# A minibinder sheet against the laminin G-like domain of contactin-associated protein-like 4

The target, a laminin G-like domain of human contactin-associated protein-like 4: NSASFDTEASYLHFPTFHGELSADVSFFFKTTASSGVFLENLGIADFIRIELRSPTVVTFSFDVGNGPFEISVQSPTHFNDNQWHHVRVERNMKEASLQVDQLTPKTQPAPADGHVLLQLNSQLFVGGTATRQRGFLGCIRSLQLNGMTLDLEERAQVTPEVQPG

The starting minibinder, 94 residues long: GTLKIIEQEEGETPWFLGEVTLKSGEVAYALAVFYKPGKAFVIVDLDYEMEPTADEVTDIVRDFLSEDYDVTDAKLIKLDGRVRLWILFKKKGN

The predicted pose of the binder on its target:
């Protein structure tokens, strides 16, 4: 269950992500590009975003109304080596964490002074952003959000510039 | 400048993606989300070098929505390697 994003302007979109109290997001990615947004969901003052920031850095960021908060995992080797890499992101009211492959997970306490619930309103964008900046070029596989597997292949079949598989 | 809708959906949370063409001919993309009756927010991500054009983009978006909505807030938010223009709209009057 995978999709390939052919241009930096391509993306898939899905109904708003329901992660108000907690978020548990996982997927595999494969790319030769140096950067790109894997997924993003926006609200009035809130967001959640996971991205390849550089060939060696994956970043999970979110905002619960008090400014962006981010966690990064850095690898001694390149993630853009055209091999599959696994990303797991968790967020709840107490903490947020990010793990990539078998690297040591990065965990940080949740922000103390935002609104507690992640309040999202836009569609969930996968493989890029609707603003067509910093889109991901490559493949995403097995995307799960809070236990629900998104059908990337089905959505790709009806989306220009995104290939199923 | 002009704004042309290139994708949109109706439903519980209507939204559109607009292509904003500046006077220079440069293009930016605006996401508008109508998150409650009579309320919307608009997001435009700009390269750092496009920051001086944020006012122009705001004017184009405002003019596009102005028959039905007023701007109630707008700000620039720095992101890694880019600038995000955020605009809040509220339906006119009563």
């Amino acid at each position: 269950n995978s999709a390939s994003f052919d241009t930096e302007a391509s993306y898939l979109h899905f109904p708003t992500f329901h992660g108000e109290l907690s978020a548990d997001v996982s997927f595999f990615f494969k790319t030769t590009a140096s950067s790109g947004v894997f997924l993003e969901n926006l609200g009035i003052a809130d967001f959640i975003r996971i991205e390849l920031r550089s060939p060696t850095v994956v970043t999970f960021s979110f905002d619960v109304g008090n400014g962006p908060f981010e966690i990064s995992v850095q690898s001694p080797t390149h993630f853009n080596d055209n091999q599959w890499h696994h990303v797991r992101v968790e967020r709840n009211m107490k903490e947020a964490s990010l793990q990539v492959d078998q690297l040591t997970p990065k965990t940080q306490p949740a922000p103390a002074d935002g609104h507690v619930l992640l309040q999202l309103n836009s569609q969930l964008f996968v493989g890029g952003t609707a603003t067509r900046q910093r889109g991901f070029l490559g493949c995403i596989r097995s995307l799960q959000l809070n236990g629900m597997t998104l059908d990337l292949e089905e959505r790709a079949q009806v989306t220009p510039e995104v290939q199923p598989g | 400048g002009t704004l042309k809708i290139i994708e949109q959906e109706e439903g519980e949370t209507p939204w559109f993606l607009g292509e904003v063409t500046l006077k220079s001919g440069e293009v930016a993309y605006a996401l508008a989300v109508f998150y409650k009756p009579g309320k919307a927010f608009v997001i435009v991500d700009l390269d750092y070098e496009m920051e001086p054009t944020a006012d122009e983009v705001t004017d184009i978006v405002r003019d596009f929505l102005s028959e039905d909505y007023d701007v109630t807030d707008a700000k620039l938010i720095k992101l890694d390697g880019r600038v995000r223009l955020w605009i809040l709209f509220k339906k006119k009057g009563n």

The binder lays a β-sheet across the target's strands and loops. Target Leu42, Ile44, Phe125 and Ala130 offer a hydrophobic surface, bordered by Tyr11, His13 and the polar loops at Asn121–Gln123 and Thr131–Gln133. A charged flank of the target carries Glu40, Arg49, Arg53 and Glu70. All structures and outcomes here are computed, and none has been measured.

Each variant changes the binder in the current lead, the best design so far, and is compared with that lead.

## The His13 edge and the central strands

Ile6Thr + Glu7Ile + Asp45Gln ranks far lower than the start. In strand 1, Ile6 only grazes the target, but Glu7 hydrogen-bonds to target Tyr11 and His13, which isoleucine cannot do. In strand 4, Gln45 stays against target Thr131 without the aspartate's hydrogen bond to it. Either polar loss could contribute.

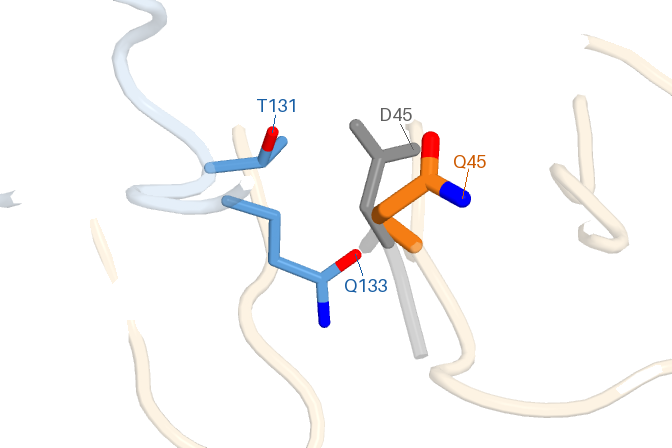
Asp45Gln beside target Thr131 and Gln133, with the old side chain gray, the new one orange and target residues blue. Each close-up shows one of several predicted models, with close polar atoms joined by dashes; the text follows the consensus of the predictions, so the two can differ.

Glu7Tyr ranks slightly higher and becomes the current lead. Tyrosine gives up the bond to target Tyr11 but keeps one to His13 and rests against that residue. The added ring contact probably outweighs the loss by a little.

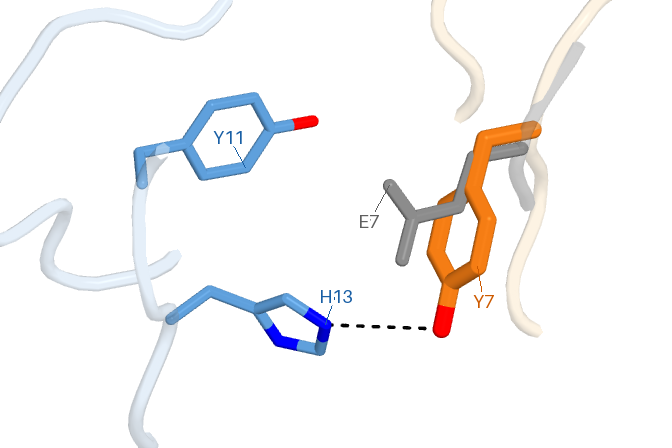
Glu7Tyr with target Tyr11 and His13.

Phe41Leu + Glu56Asp is predicted to impair binding. Phe41, in strand 4, covers target Gly43, Ile44 and Asn121, whereas leucine scarcely reaches the first two. Binder position 56 sits in a helix with no lasting target contact. Lost packing is plausible, though the two changes are not separated.

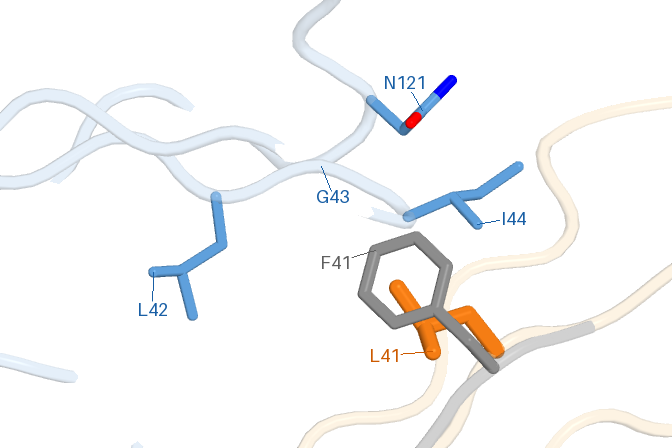
Phe41Leu with target Leu42, Gly43, Ile44 and Asn121.

Thr13His ranks slightly worse. This binder loop threonine just brushes target Asn121, and histidine finds no stable partner. So faint a contact explains little.

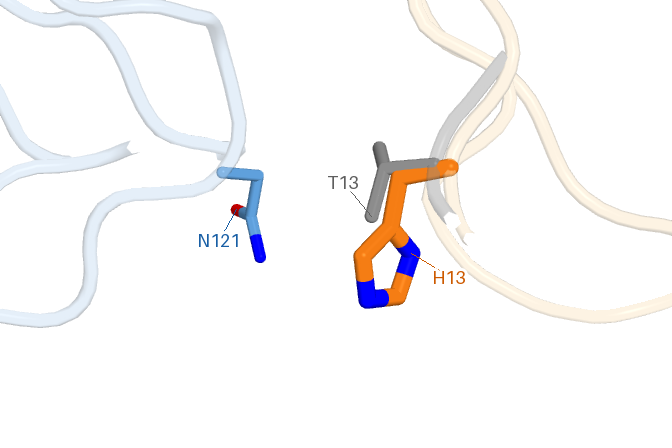
Thr13His near target Asn121.

With Tyr29Trp + Asp45His, computed binding goes down sharply. In the lead, Tyr29 of strand 3 lies against target Thr131 and Arg132, while Asp45 bonds to Thr131. The variant cannot be placed reliably on the target, so its contacts are unknown. Two enlarged side chains may crowd the same loop.

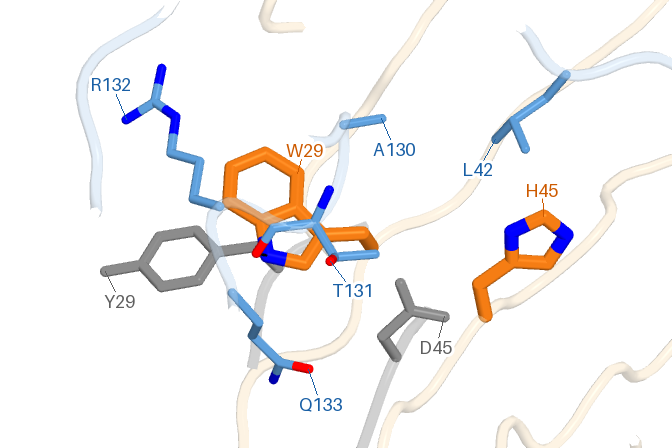
Tyr29Trp + Asp45His with target Leu42 and Ala130 through Gln133.

## The Ile44 loop and the charged flank

Trp86Phe ranks far worse. The strand 6 tryptophan leans on target Ile44 and hydrogen-bonds to its backbone. Phenylalanine has no side-chain donor and hardly reaches Ile44, and binder Val33 and Tyr35 come away from target Asn121. In this lead, the indole seems to help seat that side of the sheet.

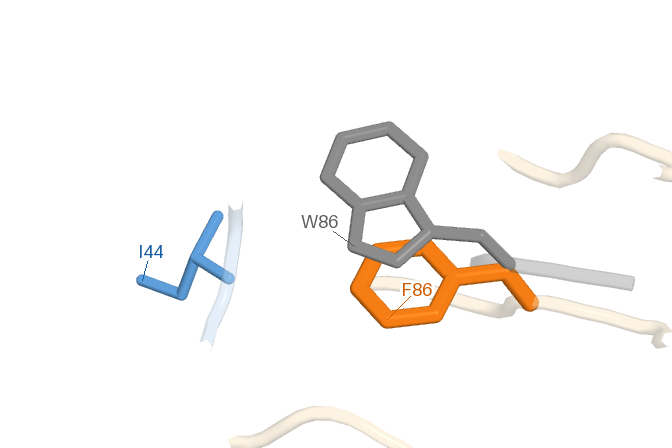
Trp86Phe beside target Ile44.

Ile77Lys + Asp80Thr is predicted to improve binding, and both changes are carried forward. Loop residue 80 stays against target Arg53 but trades its salt bridge there for a hydrogen bond to target Glu70. Binder Leu79 also meets target Pro68. A small neutral hydroxyl may suit this mixed-charge patch. Position 77 has no steady contact before or after, but a contribution from it cannot be excluded.

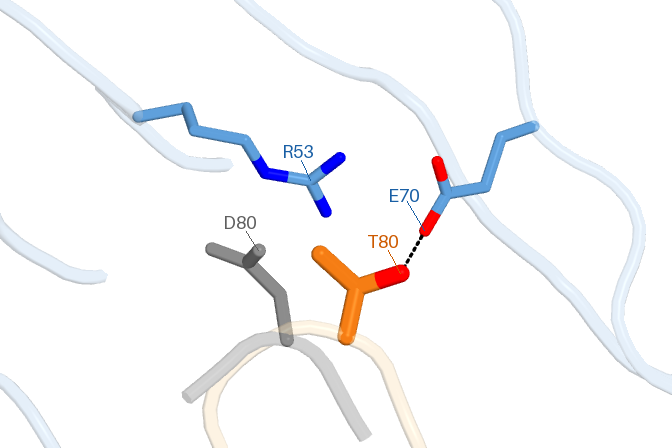
Asp80Thr with target Arg53 and Glu70.

Tyr29Ser + Thr80Tyr ranks far lower than the new lead. Ser29 still meets target Thr131 but loses Arg132, and Tyr80 keeps target Arg53 but loses the bond to Glu70. Separate parts of the interface suffer together, so neither change can take all the blame.

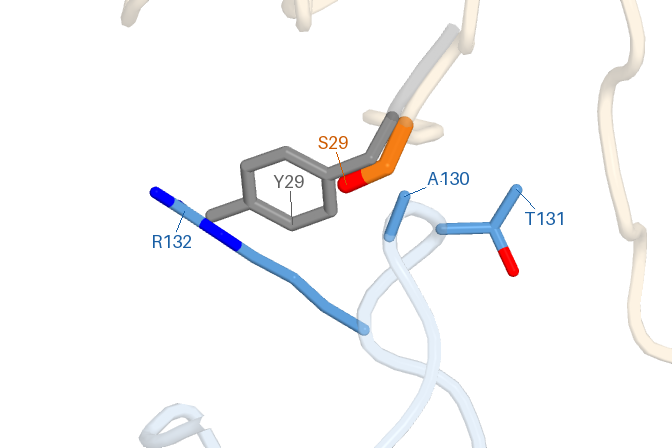
Tyr29Ser with target Ala130, Thr131 and Arg132.

## The Phe125 patch and the Arg49 rim

Trp15His is expected to hurt badly. From strand 2, tryptophan spans target His13, Gln123 and Phe125. Histidine keeps only Gln123, to which it adds a hydrogen bond. That bond apparently cannot replace the coverage of a broad aromatic ring.

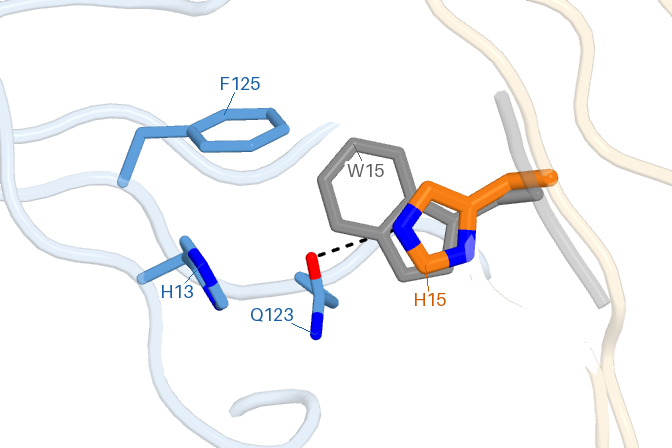
Trp15His with target His13, Gln123 and Phe125.

For Tyr29Met + Arg82Tyr, computed binding goes down. Met29 retains the tyrosine's neighbours, target Thr131 and Arg132. In strand 6, Tyr82 exchanges a salt bridge with target Glu40 for a hydrogen bond to Arg49 and contact with Gln133 and Arg134. Binder Leu79 and Thr80 lose target Pro68 and Glu70 respectively, which may account for part of the drop.

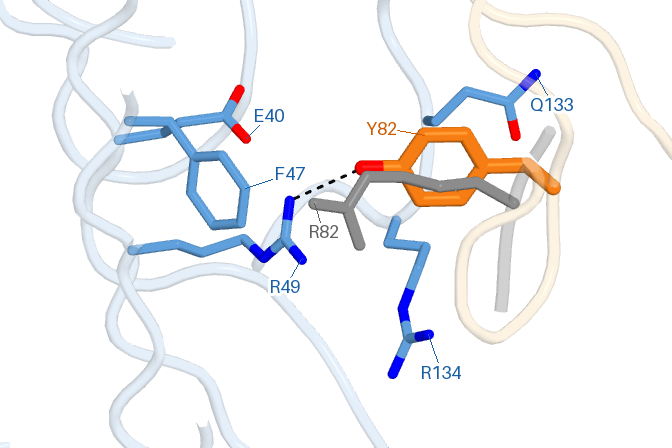
Arg82Tyr among target Glu40, Phe47, Arg49, Gln133 and Arg134.

Arg82Phe alone leaves the ranking about level, and the lead stands. Phenylalanine lies against target Arg49 and Gln133. It forfeits the salt bridge to target Glu40 but also removes a positive charge from beside Arg49, and these effects may cancel.

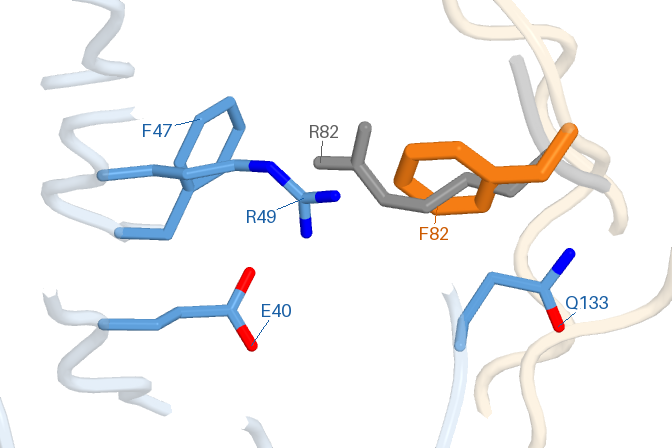
Arg82Phe with target Glu40, Phe47, Arg49 and Gln133.

## The Asn121 and Gln133 loops

Phe41Asn makes little difference to computed binding and is not kept. The ring's contacts with target Gly43, Ile44 and Asn121 give way to a hydrogen bond with Asn121. A polar bond can apparently stand in for packing here, whereas the earlier leucine supplies little of either.

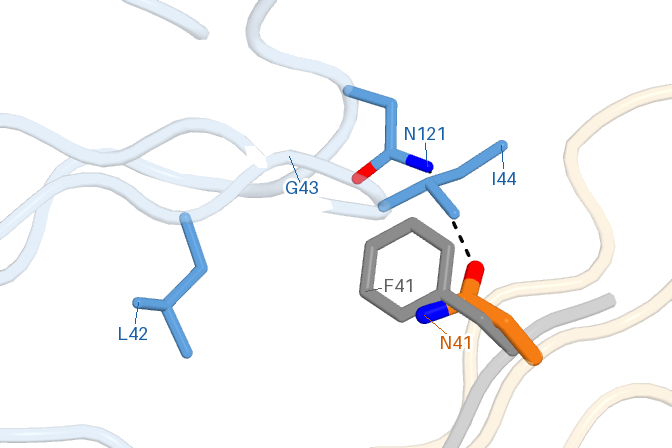
Phe41Asn with target Leu42, Gly43, Ile44 and Asn121.

Leu17Pro + Tyr35Trp ranks far worse. In the lead, Leu17 touches target Ala130, and Tyr35 meets target Ile44 and Asn121. No trustworthy bound arrangement emerges for the variant. Proline could disrupt the backbone hydrogen bonding of strand 2, or tryptophan could be too bulky.

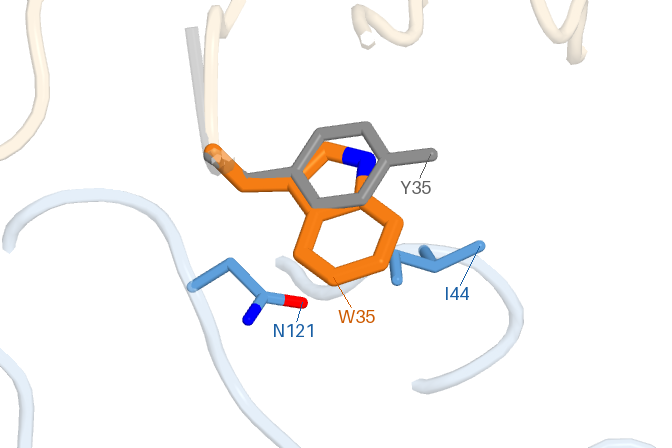
Tyr35Trp beside target Ile44 and Asn121.

Gly18Ala + Asp47Pro ranks about the same, so the lead is unchanged. Binder position 18 stays clear of the target, and loop position 47 only skims target Gln133 with either side chain. Such marginal contact fits the tolerance.

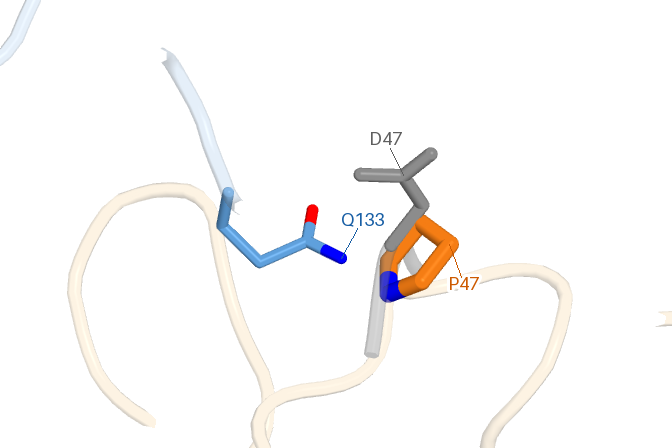
Asp47Pro near target Gln133.

## Across the face of the sheet

Leu79Met is expected neither to help nor to hurt, and is not adopted. From strand 5, methionine keeps target Pro68 and also reaches target Phe47. An added contact need not raise the ranking.

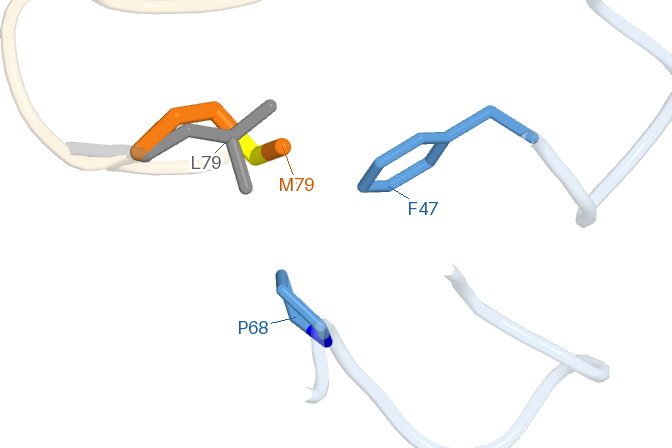
Leu79Met with target Phe47 and Pro68.

Ile6Leu + Arg82Phe + Trp86Thr ranks higher and becomes the current lead. Position 6 still only grazes target Arg132, and Phe82 rests on target Arg49 without the arginine's salt bridge. Trp86 has already lost steady target contact in the preceding lead, which may be why replacing it is now tolerated. With the small Thr86 just brushing target Ile44, binder Leu88 settles against that residue and Lys77 bonds to the backbone of target Ala45. Threonine may make room for this, but no variant isolates it.

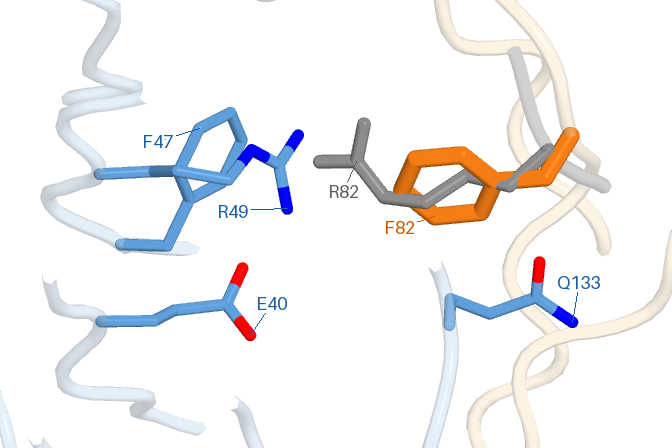
Arg82Phe among target Glu40, Phe47, Arg49 and Gln133.

With Phe41Ile + Ile43Leu, computed binding holds about steady, and neither change is kept. Ile41 retains target Ile44 while losing Gly43 and Asn121, and Leu43 meets target Leu42 as isoleucine does. The remaining hydrophobic contact seems sufficient.

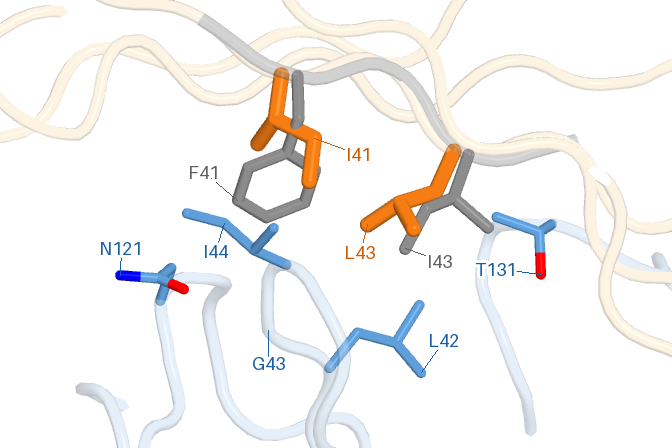
Phe41Ile + Ile43Leu with target Leu42, Gly43, Ile44, Asn121 and Thr131.

Leu17Ala ranks better and is carried forward. Leucine sits against target Ala130, whereas alanine makes only glancing contact with it and with target Tyr11. The contacts do not explain the gain, though a smaller side chain might let the sheet settle more easily.

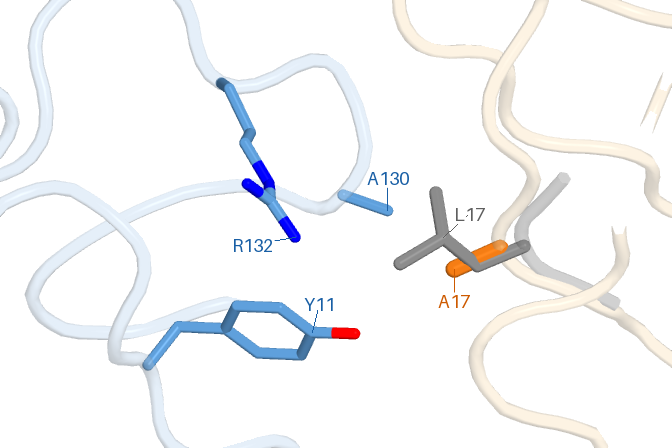
Leu17Ala with target Tyr11, Ala130 and Arg132.

## The whole interface

The best design carries Ile6Leu + Glu7Tyr + Leu17Ala + Ile77Lys + Asp80Thr + Arg82Phe + Trp86Thr. It ranks far higher than the start, and its interface is predicted with confidence.

Its sequence: GTLKILYQEEGETPWFAGEVTLKSGEVAYALAVFYKPGKAFVIVDLDYEMEPTADEVTDIVRDFLSEDYDVTDAKLKKLTGFVRLTILFKKKGN

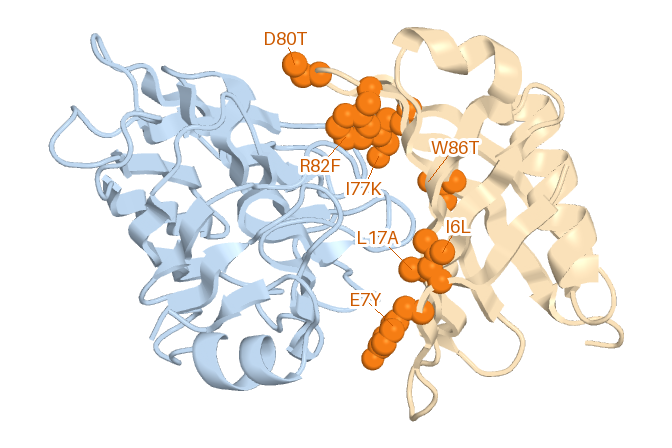
The final complex, with the target pale blue, the binder pale orange and side chains that differ from the start as orange spheres.

The predictions favor a broad aromatic at binder position 15, spanning target His13, Gln123 and Phe125, with a modest benefit from tyrosine at 7. Alanine is preferred to leucine at 17. Binder Leu31, Val33, Tyr35 and Ile43 form the central packing, although none is tested alone. Position 41 accepts a side chain that either sits firmly on target Ile44 or bonds to Asn121.

Around the rim, the favored designs keep Tyr29 and Asp45 against the target's Thr131 loop. They pair a small hydroxyl at 80 with target Glu70, and an uncharged ring at 82 with target Arg49. In the best design, Lys77 reaches target Ala45 and Asp63, while a small residue at 86 accompanies Leu88 on target Ile44. These rim preferences rest mostly on combined changes.

The predictions disfavor shrinking Trp15, enlarging positions 29 and 45 together, and combining proline at 17 with tryptophan at 35. They also disfavor giving up a hydrogen bond to the backbone of the target's Ile44 loop when nothing takes its place.